User: The target is an SRPBCC domain-containing protein from Klugiella sp. YN-L-19.

Target sequence: MTVTAFDKDVDSLTLTFVVELPIGMERAWQFWADPRTLERWWGPPSWPATVTQHDFVPGGSTRYFMTGPDGDTSHGWWTITELEPPRLLAFEDGFSDVDGTPIAEMPTTRARVTFEPLEAGTRMTIASTCASREQFDQLIHMGVEEGMTQALSQLDALIDEEVAREE

Starting minibinder: SSLLAALKGAFGNGRFPFVALSVVYEKSKGMSPEEREKFFEEARELFEKFGKEFAEMLEKIVEKVEKQ

In silico complex, binder last:
């Protein structure tokens, strides 16, 4: 995969990554739709994700946790807001307690993921809209560009597996 | 402390301070009042390094835990 653009839009509080994948849209869609695939890249390598619920329909819930090297956990949730397979996924993303209850004191983001066909692959666009200017500035200050690029690099192993299967 | 160890792998990511807040919330719920007071003091020292906004978010988490 290649990150071809990163855009910061202060007026809409939106951070956008444009990613080119050397695989078809239906395979790229499964990186988000299949919970056993999603958990392989959604968490950082040292804090692997476990997806415990993934009701991948409009209004459906996703629940997951990330486990650190000493066994501590961070818990998260999605609410799926829009699905048009294999072109569009939208969801709200936040942090929860162990029971899946949202932590109201923590901000959420809204993600919109779109897929467009290319002659030799797929353009995947990930747009993340922050709840506040404060959150937007915090993500930029803490290096969201580098962090997201590192997370997306975990897709390379999944892509290699898909290419190998097609041969 | 164990907070620092819990966050080692997430250090340097753009999501690190938010993950850290989530871990502080979950870990503190199992602590005695004395353990919790020390733990929150350690967390405050860490979060001052991330800036005022994260320190304020930490205090909201502390209030939430102490009300439960």
């Amino acid at each position: 995969m290649t990150v071809t653009a990163f855009d910061k839009d202060v007026d809409s509080l939106t951070l956008t990554f444009v990613v080119e994948l050397p695989i078809g849209m239906e395979r790229a869609w499964q990186f988000w739709a299949d919970p056993r695939t999603l958990e392989r890249w959604w968490g950082p390598p040292s804090w692997p994700a476990t997806v415990t619920q993934h009701d991948f329909v409009p209004g459906g819930s996703t629940r997951y946790f990330m486990t650190g090297p000493d066994g501590d956990t961070s818990h998260g949730w999605w609410t799926i807001t829009e699905l048009e397979p294999p072109r569009l996924l939208a969801f709200e993303d936040g942090f929860s307690d162990v029971d899946g209850t949202p932590i109201a004191e923590m901000p959420t983001t809204r993600a919109r993921v779109t897929f467009e066909p290319l002659e030799a692959g797929t353009r995947m666009t990930i747009a993340s809209t922050c709840a506040s200017r404060e959150q937007f500035d915090q993500l930029i200050h803490m290096g969201v560009e580098e962090g997201m690029t590192q997370a997306l690099s975990q897709l390379d192993a999944l892509i290699d597996e898909e290419v190998a299967r097609e041969e | 402390s164990s907070l620092l160890a819990a966050l080692k792998g997430a250090f340097g990511n753009g999501r690190f301070p938010f993950v850290a807040l989530s871990v502080v919330y979950e870990k503190s719920k199992g602590m005695s009042p004395e353990e919790r007071e020390k733990f929150f003091e350690e967390a405050r020292e860490l979060f001052e390094k991330f800036g005022k906004e994260f320190a304020e978010m930490l205090e909201k988490i502390v209030e939430k835990v102490e009300k439960q």

Model: Every structure and binding outcome here is a prediction, with no measurement behind it.

User: If we make F18Y and E26H in the binder, do we lose affinity?

Model: No, we gain predicted affinity. Tyr18 keeps the old contacts with target Phe95, Pro107 and Leu139, though not Met106. His26 leaves target Val98 for His75 and Asp97 and hydrogen-bonds to the Ser96 backbone. Binder Tyr25 and Lys29 gain a hydrogen bond and a salt bridge, respectively, to Asp97, perhaps because a repelling glutamate is gone. This pair becomes the baseline.

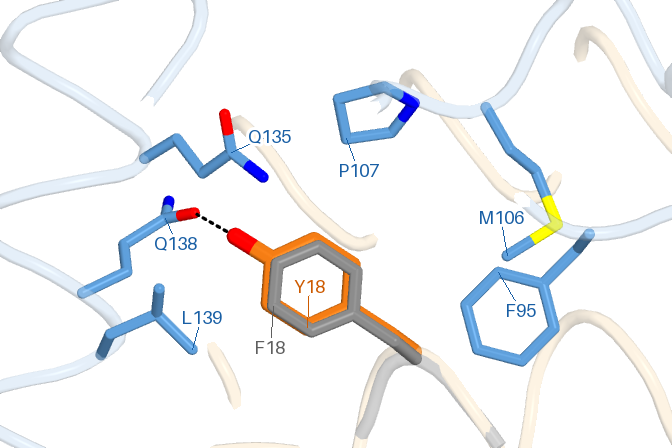
F18Y near target Phe95, Pro107 and Leu139, with the old side chain gray, the new one orange and target residues blue. Here and below, any dashes link polar atoms that lie close in one sampled model; some don't hold up in repeat predictions, and the text doesn't count them.

User: Should I expect K29E with K60H to leave binding intact, or change it?

Model: Change it, for the worse, in the prediction. His60 still touches target Glu105, but Glu29 loses the salt bridge to target Asp97, and binder Tyr25 loses its hydrogen bond there. An acid probably suits this acidic spot poorly. The baseline stays.

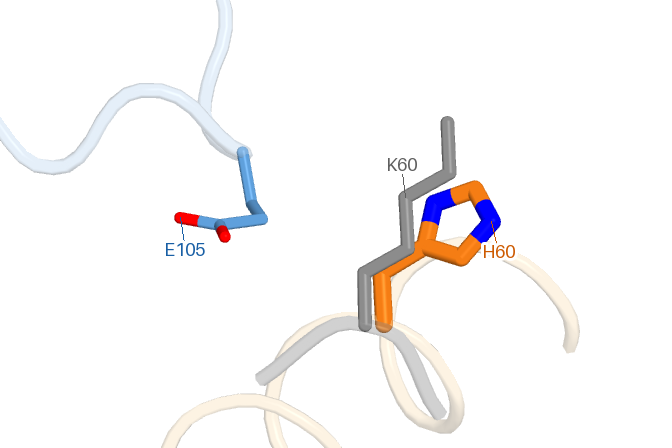
K60H beside target Glu105.

User: What would you expect from Y18R with H26W?

Model: Expect much weaker binding, likely. The complex cannot be modelled reliably, so the new contacts are unknown. Arginine may put a charge into the hydrophobic patch around target Phe95, and tryptophan may be too bulky to replace His26. Both are dropped.

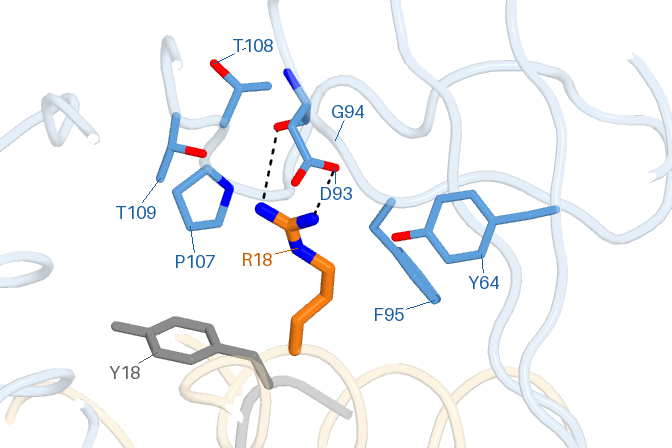
Y18R with target Asp93, Phe95 and Pro107.

User: Say what R15Y, S22L and K64R do to the interaction.

Model: They loosen the modelled interaction greatly and are dropped. Leu22 still touches target Phe95 and Met106 but cannot make serine's hydrogen bond to target Ser74. Tyr15 trades a salt bridge with target Asp93 for contact with Gly147, while Arg64 keeps the bridge to target Glu105. The lost polar bonds are plausible causes.

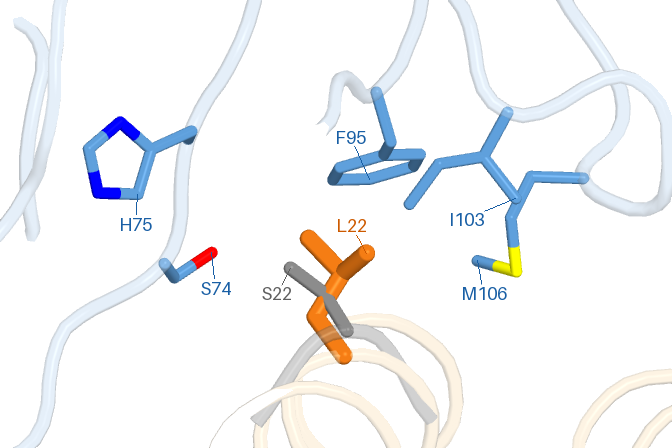
S22L near target Ser74, Phe95 and Met106.

User: Does the L3I, Y18F, H26E variant retain less affinity than the baseline?

Model: Yes, it is predicted to retain less. Ile3 touches target Asp72 as leucine does, and Phe18 regains target Met106. Glu26 swaps a backbone hydrogen bond with target Ser96 for one with Val98, and binder Tyr25 and Lys29 lose their bonds to target Asp97. That suggests position 26 matters, without isolating it. We keep the baseline.

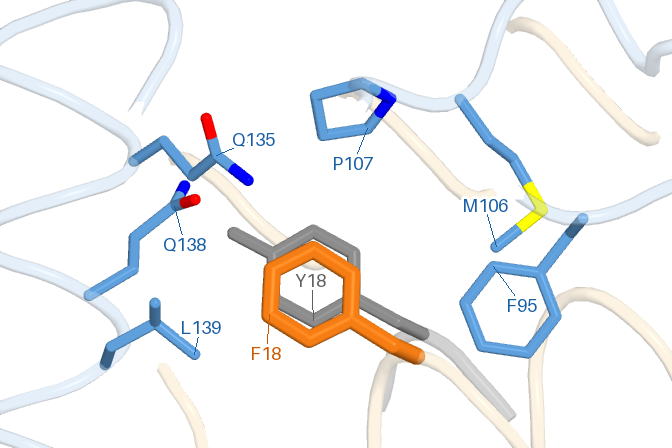
Y18F among target Phe95, Met106, Pro107 and Leu139.

User: If we make G14L and Y18Q, do we lose affinity?

Model: Yes, predicted affinity falls, so neither stays. Gly14, in a binder loop, makes a backbone hydrogen bond with target Met142 that Leu14 lacks. Gln18 keeps target Phe95 and Pro107 but loses Leu139. Glycine's flexibility and an aromatic ring's broad surface may both be missed.

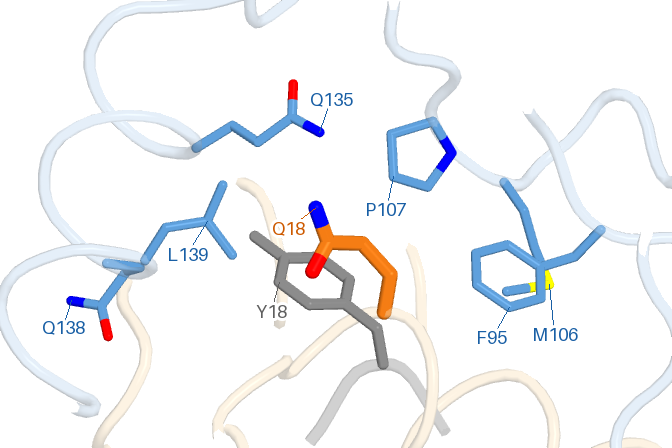
Y18Q near target Phe95, Pro107 and Leu139.

User: Should I expect V19I with Y25R to leave binding intact, or change it?

Model: Expect a change for the worse. Ile19 adds target Pro44, Trp47 and Met66 to its Phe95 contact, and Arg25 replaces a hydrogen bond with salt bridges to target Asp97 and Glu105. However, binder Phe11 loses Pro44 and Met66, and binder Gly14 loses its bond to target Met142. The larger isoleucine may displace its neighbours. The baseline stands.

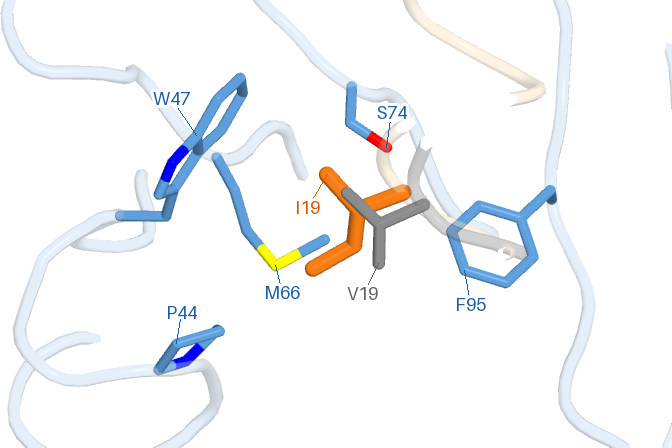
V19I among target Pro44, Trp47, Met66 and Phe95.

User: What would you expect from R15K with Y25F?

Model: Expect roughly unchanged binding. Lys15 loses the bridge to target Asp93 and only grazes Leu139. Phe25 loses the hydrogen bond to target Asp97 but still lies against it and Ile103. Neither bond seems essential here, and the baseline is unchanged.

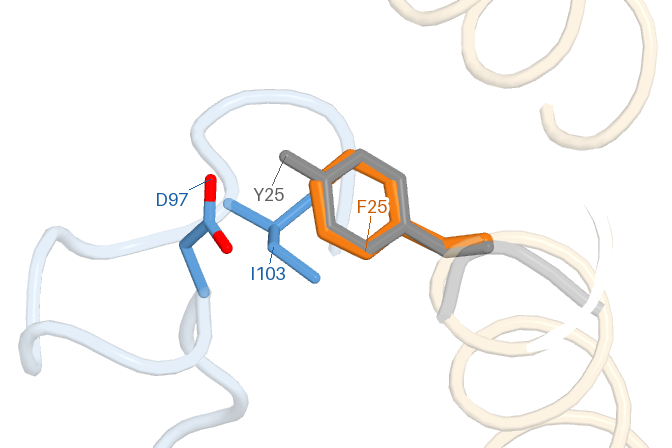
Y25F beside target Asp97 and Ile103.

User: Say what A6Q, N13K and F16Y do to the interaction.

Model: They tighten the predicted interaction and join the baseline. Where Ala6 in the first helix has no lasting contact, the longer, polar Gln6 reaches target Pro69 and hydrogen-bonds to Asp70. Lys13, like asparagine, only brushes target Met142, and neither ring at position 16 makes steady contact. Gln6 is the clearest candidate, though it is not tested alone.

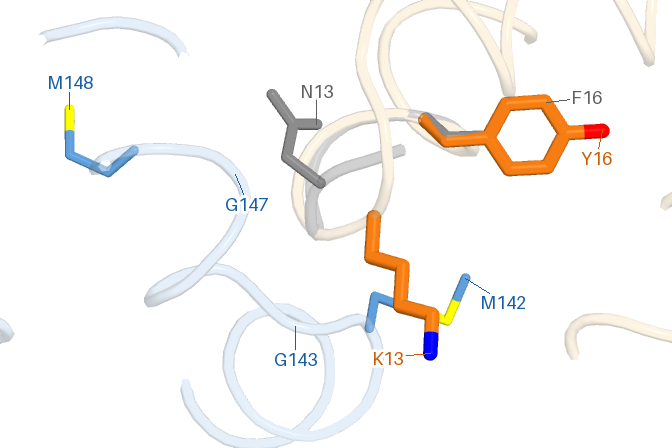
N13K and F16Y near target Met142, Gly143 and Gly147.

User: Does the R15Y, Y25N variant retain less affinity than the baseline?

Model: Yes, its computed affinity is lower, so it is set aside. Tyr15 meets target Phe95, whereas Arg15 now just skims Trp42. Asn25 keeps the hydrogen bond to target Asp97 and contact with Ile103, but no longer rests against Asp97. Since Phe25 is tolerated, the ring may matter more than the hydrogen bond.

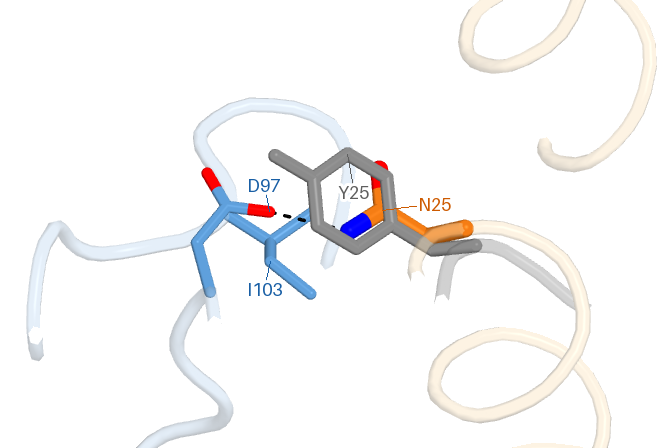
Y25N beside target Asp97 and Ile103.

User: If we make K13Y, V23M and E53Q, do we lose affinity?

Model: Yes, modelled affinity falls. Tyr13 reaches target Pro44 and Ala151, Met23 keeps target Trp47 and Asp72, and Gln53 adds a hydrogen bond to target Gln138. Yet binder Leu3 loses Trp47 and Asp72, and binder Gln6 loses target Pro69, so the added bulk may shift the first helix. None is kept.

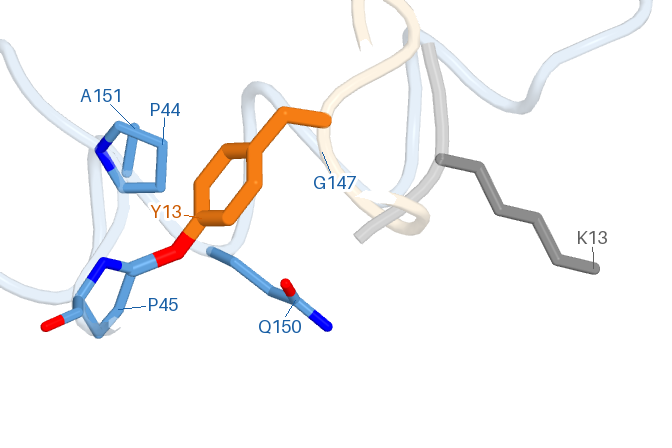
K13Y near target Pro44 and Ala151, with the old binder overlaid on the new pose.

User: Should I expect P17I with S22F to leave binding intact, or change it?

Model: Expect a large change for the worse. Ile17 keeps little of proline's contact with target Met142. Phe22 spreads onto target His75, Ser96 and Ile103 but loses the Ser74 hydrogen bond, while binder His26 loses its hold on His75 and Ser96. Together with the Leu22 trial, this suggests a site that needs a small polar residue. The baseline holds.

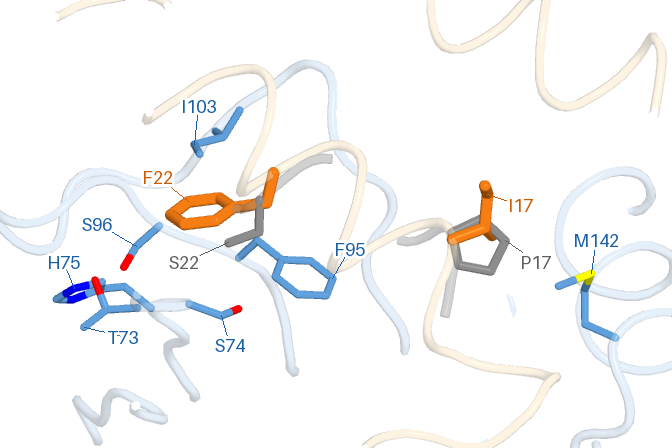
S22F and P17I with target Ser74, His75, Phe95 and Met142.

User: What would you expect from A10L with K13L?

Model: Expect stronger binding, probably. Leu10 keeps target Trp47 while giving up Pro44, which Leu13 now covers. Binder Ser2 gains a hydrogen bond to target Asp70, and binder Phe11 and Arg15 reach target Met142 and Gly147, respectively, although binder Leu3 and Leu7 leave Trp47. Leucines plausibly suit this nonpolar surface, and both enter the baseline.

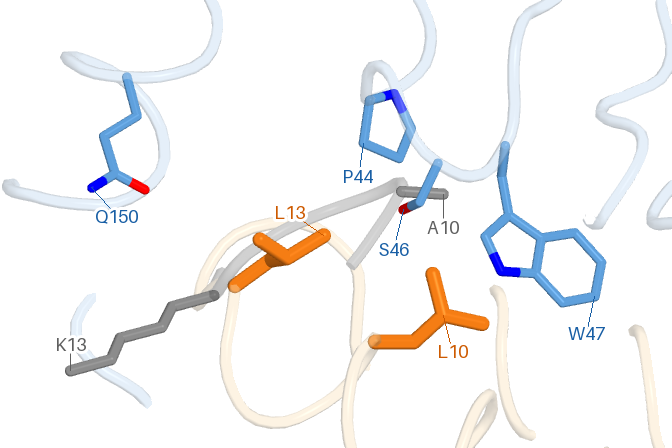
A10L and K13L near target Pro44 and Trp47, with the old binder overlaid on the new pose.

User: Say what L10A, R15K and K27E do to the interaction.

Model: They loosen it sharply in the prediction and are discarded. Ala10 loses target Trp47. Arg15 now hydrogen-bonds to the target Trp42 backbone and lies along Gly147, Met148 and Ala151, of which Lys15 keeps only Ala151. Glu27 turns a salt bridge with target Asp72 into a meeting of like charges. Any of these could contribute.

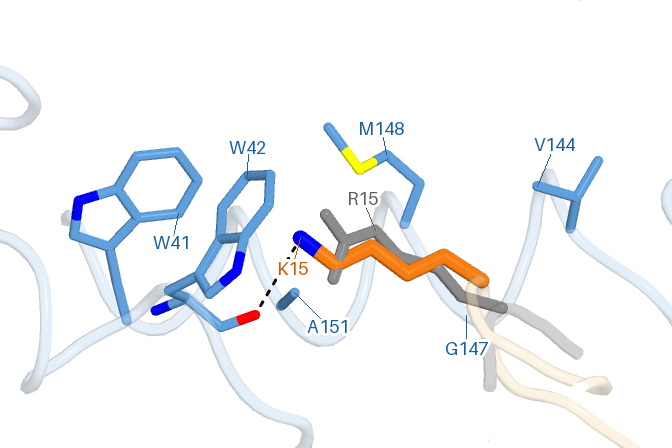
R15K near target Trp42, Gly147, Met148 and Ala151.

User: Does the F11L, V23Q variant retain less affinity than the baseline?

Model: Yes, far less is predicted. Leu11 hardly reaches target Met142, which phenylalanine rests against. Gln23 keeps target Trp47 but loses Ser74, and binder Leu13 slips off target Pro44. Shrinking one hydrophobic side chain and making another polar probably weakens the packing. We keep the baseline.

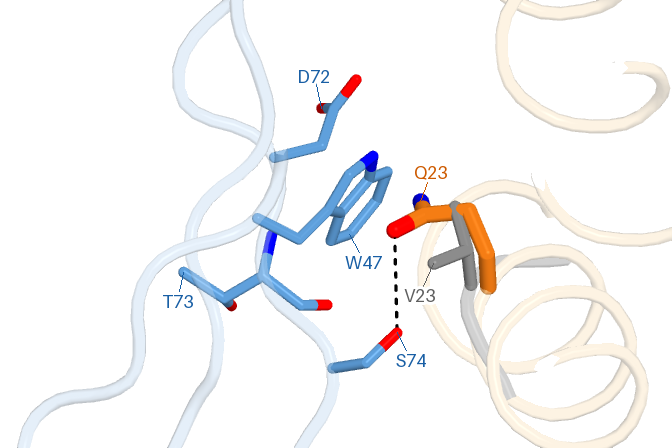
V23Q near target Trp47 and Ser74.

User: If we make E53N and M57Y, do we lose affinity?

Model: No, predicted affinity is about the same. Asn53 adds target Glu134 and a backbone hydrogen bond with Gln138, while Tyr57 extends from target Pro107 to Glu105 and Met106. These extra contacts bring no clear gain, for no evident reason, so neither substitution is kept.

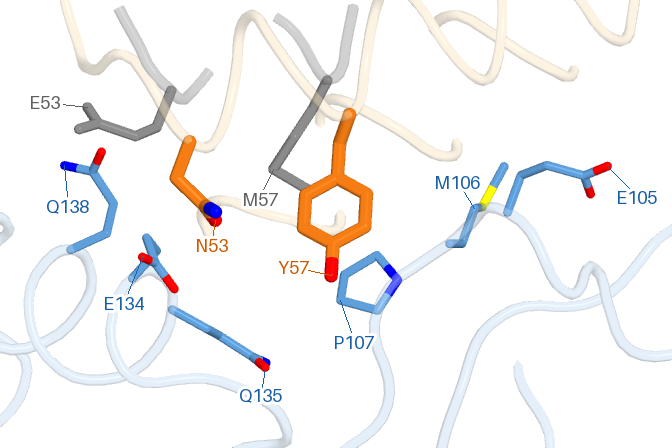
E53N and M57Y near target Glu105, Pro107, Glu134 and Gln138.

User: Which design comes out best, and what does this target want?

Model: The baseline carrying A6Q, A10L, N13L, F16Y, F18Y and E26H, which is predicted to bind far better than the start.

Final sequence: SSLLAQLKGLFGLGRYPYVALSVVYHKSKGMSPEEREKFFEEARELFEKFGKEFAEMLEKIVEKVEKQ

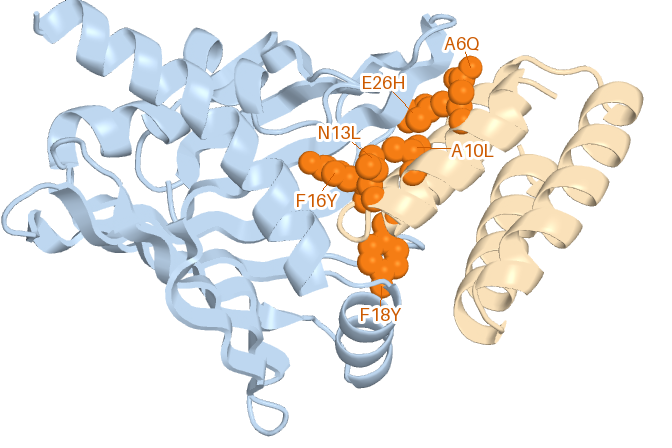
The whole final complex, with the target pale blue, the binder pale orange and side chains that differ from the start as orange spheres.

Because substitutions come in groups, preferences at single positions are inferences. On the binder's second helix, the predictions favor an aromatic at 18 against target Phe95, Pro107 and Leu139, serine at 22 bonding to target Ser74, and compact valines at 19 and 23. They also favor a ring at 25, histidine at 26, and lysines at 27 and 29 facing target Asp72 and Asp97.

On the binder's first helix and the following loop, they favor glutamine at 6 for target Asp70, leucines at 10 and 13 for target Trp47 and Pro44, glycine at 14 and arginine at 15. Binder Phe11 and Pro17 cover target Met142, while binder positions 53 and 57 appear tolerant.

The predictions argue against acids at binder positions 26, 27 and 29, bulk at 22, losing the ring at 18, and extra contacts that come at the cost of neighbouring ones.